# Side-chain replacements in a minibinder for a DUF7344 protein

Target, a DUF7344 domain-containing protein from Halobacterium jilantaiense, or possibly one domain of it: MKLVVCVLKYRMDDTLFTALADENRRRLLTLLATASDGDPPVRVPEDLLVSTPTSPETAVRLHHVHLPKLAAMGYVEWDPDSGTVRRGPAFEDLLPLLTVIHEHETAAGD

Starting binder, 90 residues: NDREEFYRALLSDYFLMEAFIEFLKLLFKEAAKDPELRKEAKKFFRDHIENFAKRMEEQVESEKEEKMYNKFKEKLEEFIEKYIDKEEEN

A model of the two together, with the target as the first chain:
């Protein structure tokens, strides 16, 4: 009876929307989503710079704002000393919306 | 209000707004696969989409954002008419 409401509330959670509101958080999360299991951990900001130019201001915000936020939500596991980032235990919850956003970005040529 | 950040992103990024609408469509289609649950899914989406739109409207501060909000609402109404209201016809 209420099962579908529970699933929909889970899939439309405020934490999910907050994580995906910022373009730079989405870029990082997309990089994590496309990494293979055998790949080394993503390094921030270094691996973002390879795929897309990242300003020094963006790199500072990734370290001081975005990564702490994503780690607190459980979406990433971040080692600030080494600068490495892995998928967190809740990472897969992001994939439905993140995938749709990524597909629209690549299709539109944005 | 962390969700307010997302509302503002939708108001400033047409591309993100379109992706979010597509996400809602896909989520509804999955939830409505089971005929026994379809009625509950339709009620959930109708109620929550309207509330979401209202909260997003509260974030509008400029004429540019108002135009984006109107476009978003138009797409939501099309979604409701095409997927939520019409799938009740037998």
């Amino acid at each position: 009876m209420k099962l579908v409401v529970c699933v929909l509330k889970y899939r439309m959670d405020d934490t999910l929307f907050t994580a995906l509101a910022d373009e730079n958080r989405r870029r990082l999360l997309t990089l994590l989503a496309t990494a293979s299991d055998g790949d080394p951990p993503v390094r921030v900001p270094e691996d973002l710079l390879v795929s897309t130019p990242t300003s020094p201001e963006t790199a500072v915000r990734l370290h001081h704002v975005h990564l702490p936020k994503l780690a607190a939500m459980g979406y990433v596991e971040w080692d600030p000393d080494s600068g490495t980032v892995r998928r967190g235990p809740a990472f897969e919850d992001l994939l439905p919306l993140l995938t749709v956003i990524h597909e629209h970005e690549t299709a539109a040529g944005d | 209000n962390d969700r307010e950040e997302f509302y503002r992103a939708l108001l400033s990024d047409y591309f993100l707004m379109e992706a979010f609408i597509e996400f809602l469509k896909l989520l509804f289609k999955e939830a409505a696969k089971d005929p026994e649950l379809r009625k509950e899914a339709k009620k959930f989406f109708r109620d929550h989409i309207e509330n979401f739109a209202k909260r997003m409207e509260e974030q509008v501060e400029s004429e540019k954002e108002e135009k984006m909000y109107n476009k978003f609402k138009e797409k939501l109404e099309e979604f409701i008419e095409k997927y939520i209201d019409k799938e009740e016809e037998n």

The site was largely helical and combined nonpolar patches with charged residues. The binder's first helix lay against target Asp14, Phe17, Thr18 and Ala21. Its second ran from target Pro96 through Ala108 and also reached Leu8, Arg11 and Met12, while its third covered the target's N-terminal end.

All structures, and all gains or losses in binding, were computed rather than measured. Each design was compared with the parent sequence, the best found up to that point. Replacements were always in the binder, and residues belong to the binder unless labelled as the target's.

## Alanine 9 to leucine, phenylalanine 44 to leucine

Should the binder carry both replacements, its affinity was predicted to fall sharply. Ala9 had rested on target Ala21, and Phe44 on target Val5, Leu8, Lys9 and Met12. Leucine added bulk at the first spot and removed a ring at the second, but no reliable complex emerged to show which mattered.

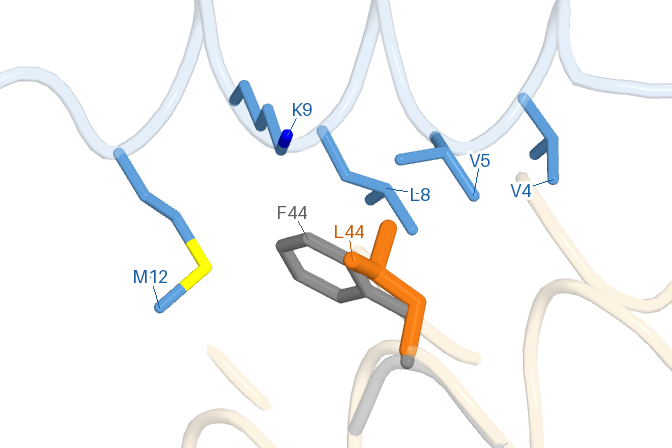
Phenylalanine 44 to leucine, overlaid on the parent pose near target Val5, Leu8 and Met12, with the old side chain gray, the new orange and target residues blue. Dashes in these pictures mark polar contacts in a single prediction; the discussion ignores those that don't recur across predictions.

## Aspartate 2 to tyrosine, phenylalanine 20 to valine, leucine 24 to tyrosine, alanine 41 to phenylalanine

What these replacements did to predicted binding was weaken it greatly. Asp2 had touched target Thr18, Phe20 target Phe17 and Leu24 target Met12, while Ala41 grazed target Val4 and Leu8. The added rings may have crowded the interface, though the pose was too uncertain to tell.

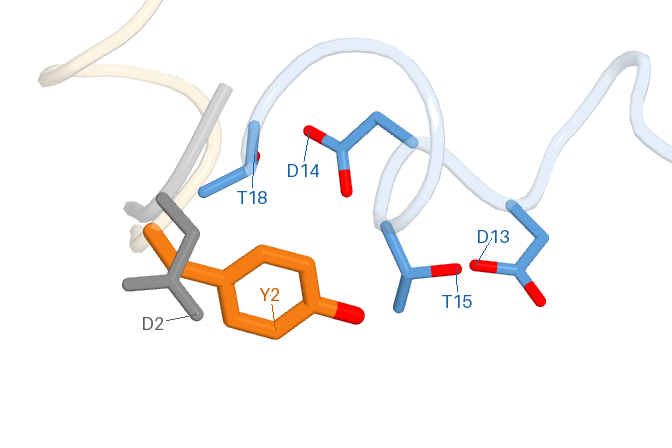
Aspartate 2 to tyrosine, near target Asp14 and Thr18.

## Glutamate 5 to lysine, phenylalanine 20 to threonine, glutamate 40 to aspartate, phenylalanine 44 to leucine

With this set, the binder's modelled hold loosened greatly, leaving no dependable pose. Glu5 had formed salt bridges with target Arg25 and Lys69, which lysine would be expected to repel. The rings at 20 and 44 also disappeared, and the side chain touching target Met1 was shortened.

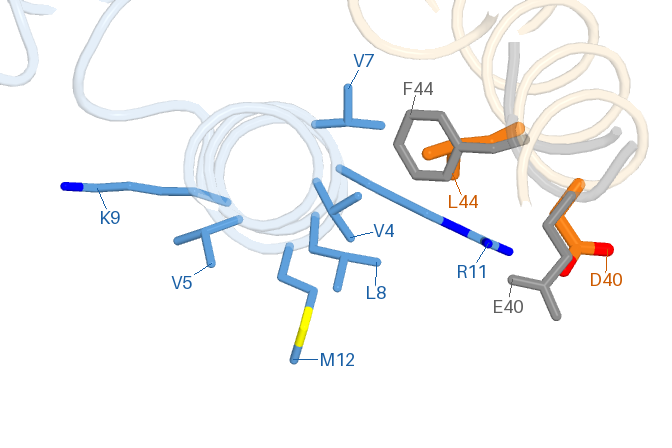
Phenylalanine 44 to leucine and glutamate 40 to aspartate, near target Val4, Val5 and Leu8.

## Glutamate 61 to lysine

The predicted effect of this charge reversal was that binding got neither stronger nor weaker. Neither side chain made lasting contact with the target from this loop, and the parent sequence was kept.

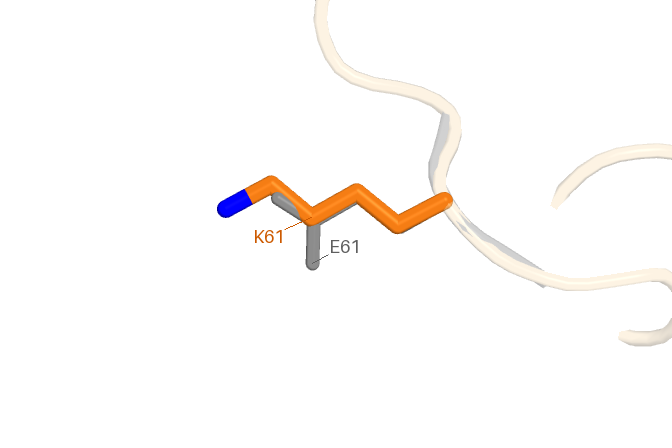
Glutamate 61 to lysine, with no target residue close enough to draw.

## Phenylalanine 23 to tyrosine

Computed scoring placed this replacement above the parent sequence, and it was carried forward. Tyrosine kept the ring's packing against target Pro96 and Leu97 and added a hydrogen bond to the backbone of target Arg11. The gain probably came from giving the new hydroxyl a partner without sacrificing nonpolar contact.

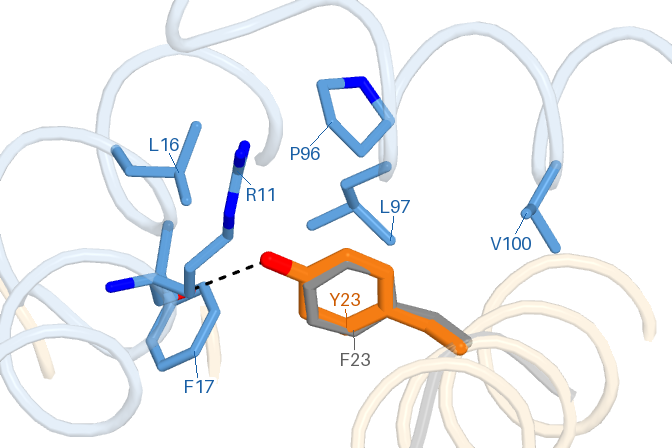
Phenylalanine 23 to tyrosine, among target Arg11, Pro96 and Leu97.

## Tyrosine 23 to valine, leucine 37 to serine, phenylalanine 44 to tyrosine, histidine 48 to leucine

Should the binder carry these replacements, its affinity was expected to drop steeply. Valine lacked both the ring and the hydroxyl of Tyr23, and serine removed a nonpolar partner of target Val4. Positions 44 and 48 had both touched target Met12. Without a credible pose, the loss could not be apportioned.

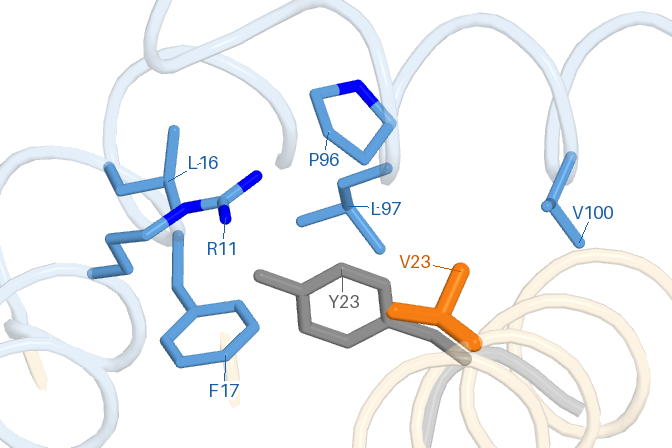
Tyrosine 23 to valine, near target Arg11, Pro96 and Leu97.

## Alanine 9 to asparagine, phenylalanine 20 to tyrosine

What this pair did to computed binding was weaken it considerably. Asn9 gained a hydrogen bond to the backbone of target Ala21, and Tyr20 stayed against target Phe17. However, Glu5 lost contact with target Ala21, Leu24 with target Met12, and Phe52 with target Phe17. The added polar groups may have disturbed the surrounding packing.

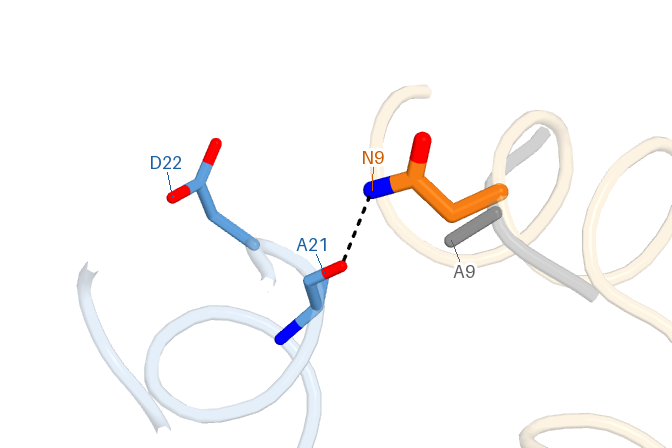
Alanine 9 to asparagine, beside target Ala21 and Asp22.

## Glutamate 5 to asparagine, phenylalanine 6 to methionine, phenylalanine 15 to asparagine, glutamate 18 to lysine

With these replacements, the predicted hold loosened markedly. Met6 kept contact with target Phe17, and Lys18 paired with target Asp110. But Asn5 gave up the salt bridge to target Arg25, Asn15 left target Ala108, and Asp13 lost target Arg26. The new contacts apparently did not compensate.

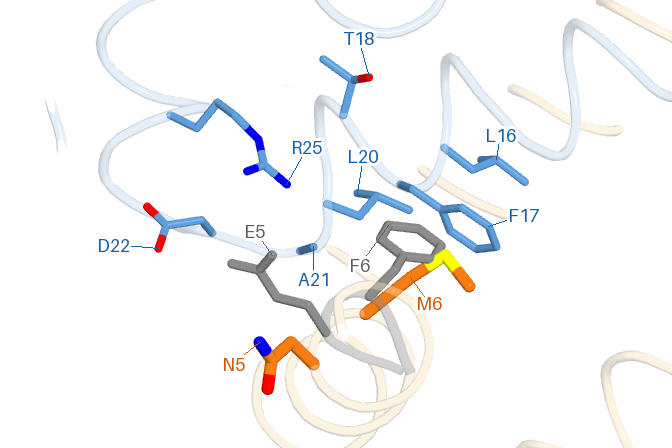
Glutamate 5 to asparagine and phenylalanine 6 to methionine, near target Phe17, Ala21 and Arg25.

## Arginine 3 to asparagine, glutamate 5 to tyrosine, phenylalanine 6 to tryptophan, alanine 19 to valine

The predicted effect of this set was weaker binding. Trp6 hydrogen-bonded to target Asp14, but Asn3 and Tyr5 drifted out of steady contact, giving up salt bridges to target Asp14 and Arg25. Val19 no longer touched target Val100, and Asp13 again lost target Arg26. Eroded charge pairing was a plausible contributor.

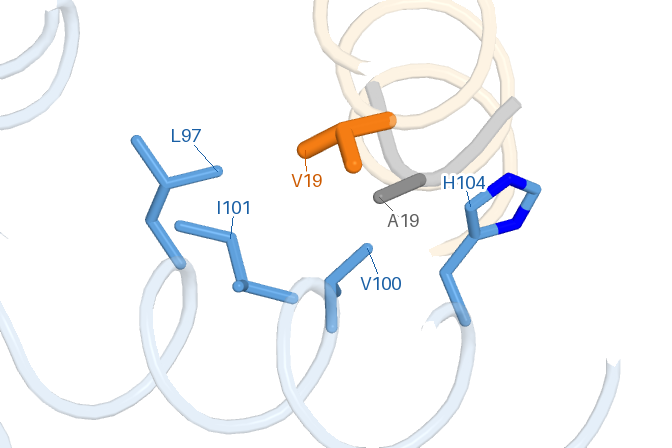
Alanine 19 to valine, beside target Val100, Ile101 and His104.

## Alanine 19 to valine, glutamate 22 to serine, leucine 27 to valine, alanine 31 to lysine

Computed scoring put this design far below the parent sequence, with no trustworthy pose. Ala19 and Glu22 had rested on target Val100 and His104, Leu27 on target Arg11 and Met12, and Ala31 on target Leu8. Valine favors helices less than alanine or leucine does, which may have contributed.

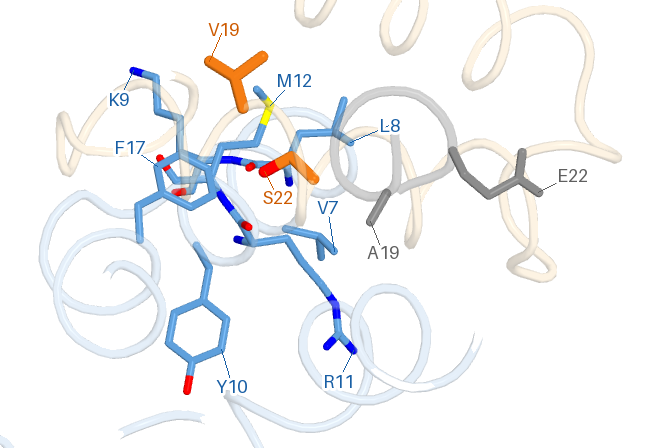
Alanine 19 to valine and glutamate 22 to serine, overlaid on the parent pose, with target Arg11, Met12 and Phe17 among the residues drawn.

## Aspartate 2 to glycine, phenylalanine 44 to glutamate

Should the binder carry this pair, its affinity was predicted to rise, and the design became the parent sequence. Gly2 kept the backbone hydrogen bond to target Thr18, which needed no side chain. Glu44 traded the ring's broad contact for packing on target Val4. Meanwhile Glu18 hydrogen-bonded to target His104, and Phe20 reached target Met12. The binder may have settled differently, but neither replacement could be credited alone.

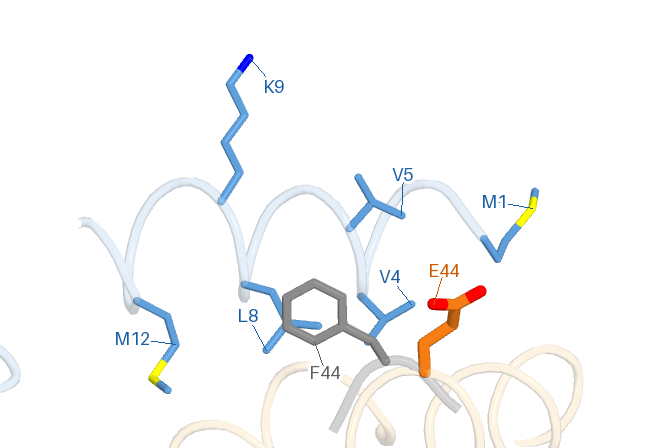
Phenylalanine 44 to glutamate, near target Val4, Val5 and Leu8.

## Alanine 9 to arginine, leucine 16 to aspartate, glutamate 18 to aspartate, leucine 27 to glutamate

What this set did to modelled binding was weaken it severely, leaving the pose unresolved. Leu16 had touched target Arg26 and Ile101, and Leu27 target Val7, Arg11 and Met12, so burying charges there was probably costly. Arg9 also added bulk near target Ala21, and Asp18 shortened the partner of target His104.

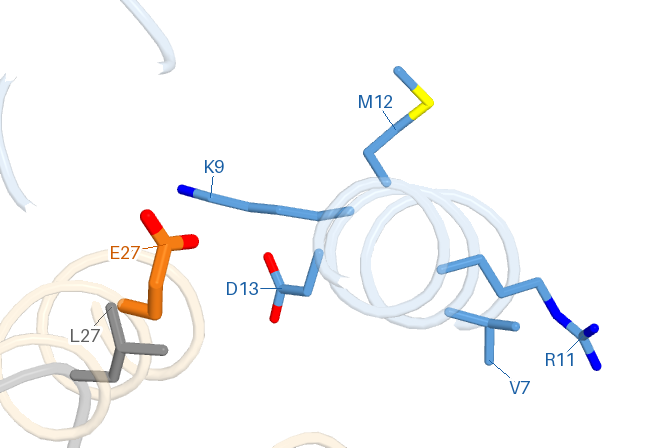
Leucine 27 to glutamate, near target Val7, Arg11 and Met12.

## Arginine 3 to methionine

With this replacement, the predicted hold was essentially unchanged, and the parent sequence stayed. Methionine lost the salt bridge to target Asp14 and the hydrogen bond to the backbone of target Met12, but still lay against target Asp14 and Phe17. Packing therefore seemed to matter more here than charge.

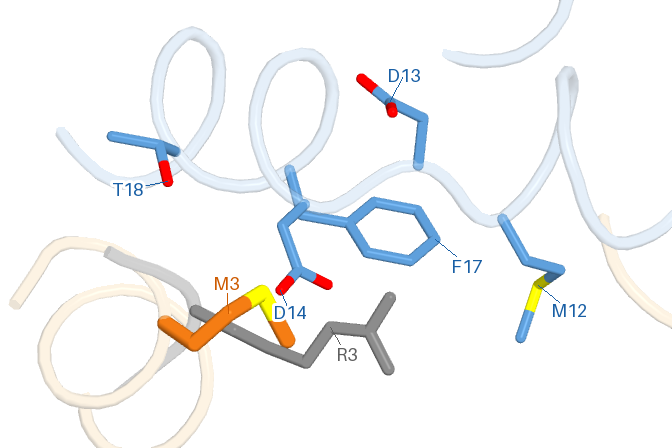
Arginine 3 to methionine, beside target Met12, Asp14 and Phe17.

## Alanine 19 to serine

The expected effect of serine was binding of about the same strength, and it was not retained. It kept contact with target Ile101 and His104, although both it and Glu22 lost target Val100. Its small size probably made it tolerable.

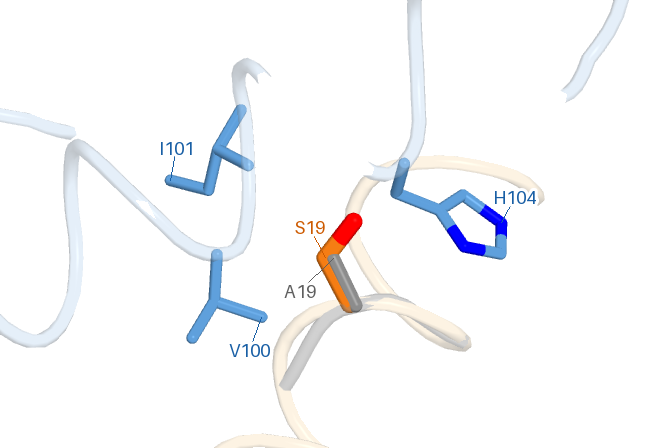
Alanine 19 to serine, beside target Val100, Ile101 and His104.

## Alanine 9 to glutamate, arginine 55 to glutamate

Computed scoring placed this pair below the parent sequence. Glu9 still touched target Ala21, and position 55 made no lasting target contact in either form. Further away, Glu40 gained target Val4, while Leu27 and Glu30 lost target Val7. Glu9 was the likelier cause, although an effect of Glu55 on the binder's fold remained possible.

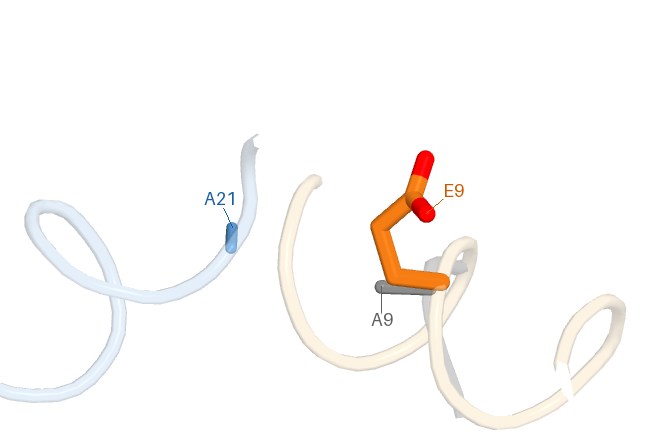
Alanine 9 to glutamate, beside target Ala21.

## Alanine 9 to valine, leucine 27 to tyrosine, glutamate 40 to lysine, phenylalanine 45 to glutamate

Should the binder carry these replacements, its affinity was expected to fall substantially. Val9 only brushed target Ala21, and Glu45 lost the ring's contact with target Leu8. Tyr27 exchanged target Val7 and Arg11 for Leu8 and Tyr10, suggesting a shifted fit. Position 40 stayed clear of the target.

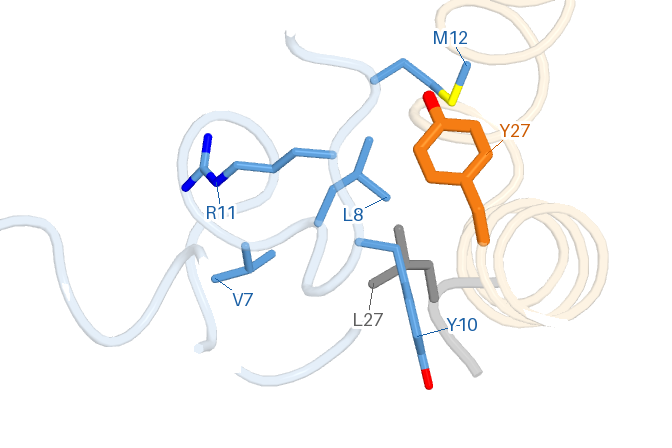
Leucine 27 to tyrosine, among target Leu8, Tyr10 and Met12.

## Arginine 3 to methionine, phenylalanine 15 to threonine, glutamate 18 to leucine, alanine 31 to isoleucine

What these replacements did to predicted binding was strengthen it, and all were carried forward. Thr15 sat against target His104 and Glu105 instead of Ala108, Leu18 gave up the hydrogen bond to target His104, and Ile31 rested on target Val7. Target Arg11 gained a further hydrogen bond from Tyr23 and a salt bridge from Glu30, which may have driven the improvement. Met3 had been neutral alone, so the gain presumably required at least one of the others.

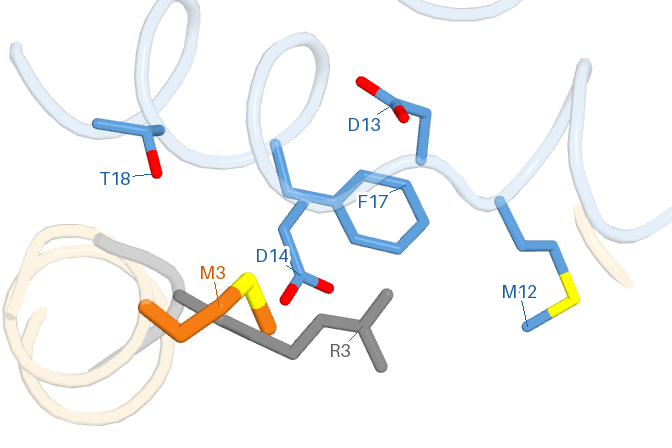
Arginine 3 to methionine, near target Asp14 and Phe17.

## Leucine 37 to isoleucine

With isoleucine, the modelled hold stayed about level, and the parent sequence was kept. Ile37 retained target Val4 but lost target Leu3, while His48 gained target Met12. Either nonpolar isomer appeared adequate.

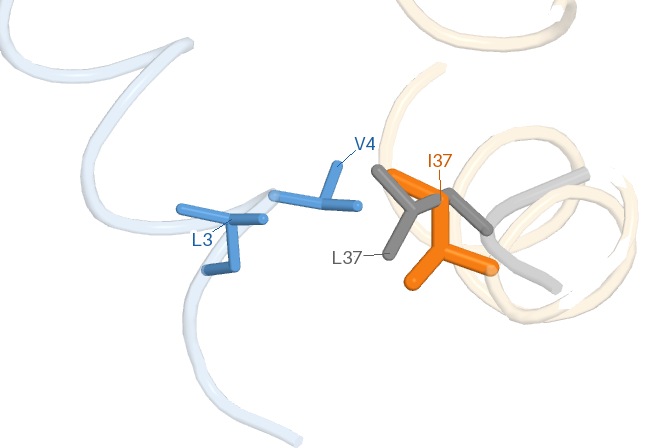
Leucine 37 to isoleucine, beside target Leu3 and Val4.

## The resulting binder and its interface

The best design carried Gly2, Met3, Thr15, Leu18, Tyr23, Ile31 and Glu44. It had a confidently modelled interface and was predicted to bind far better than the starting binder.

Final sequence: NGMEEFYRALLSDYTLMLAFIEYLKLLFKEIAKDPELRKEAKKEFRDHIENFAKRMEEQVESEKEEKMYNKFKEKLEEFIEKYIDKEEEN

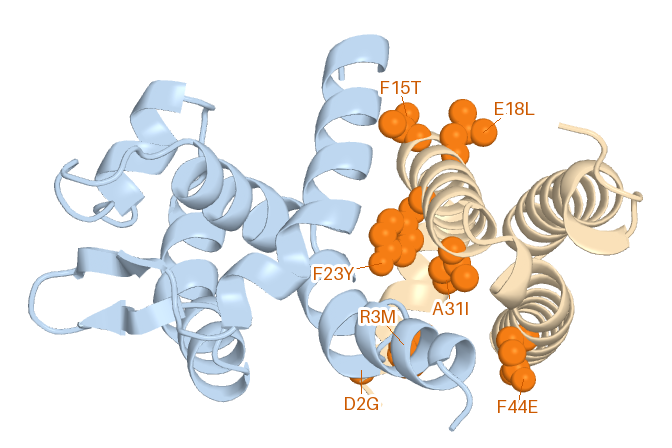
The final complex, with the target pale blue, the binder pale orange and side chains differing from the start as orange spheres.

The predictions favored tyrosine at 23 most directly, with its ring on target Pro96 and Leu97 and its hydroxyl at target Arg11. They also favored keeping a nonpolar framework: Phe6 and Phe20 on target Phe17, Leu16 on target Ile101, Leu24 on target Met12, Leu27 along target Arg11, and Phe45 on target Leu8. Around it, Glu5, Asp13 and Glu30 paired with target Arg25, Arg26 and Arg11.

Small side chains were favored at 9, facing target Ala21, and at 19, facing target Ile101 and His104. Position 3 accepted arginine or methionine, 37 accepted leucine or isoleucine, and 44 did not require a ring.

The predictions argued against enlarging Ala9, replacing Glu5 or Phe20, and putting charges at 16, 27 or 45. Those warnings all came from designs with several replacements, so they remained less certain than the single-replacement results.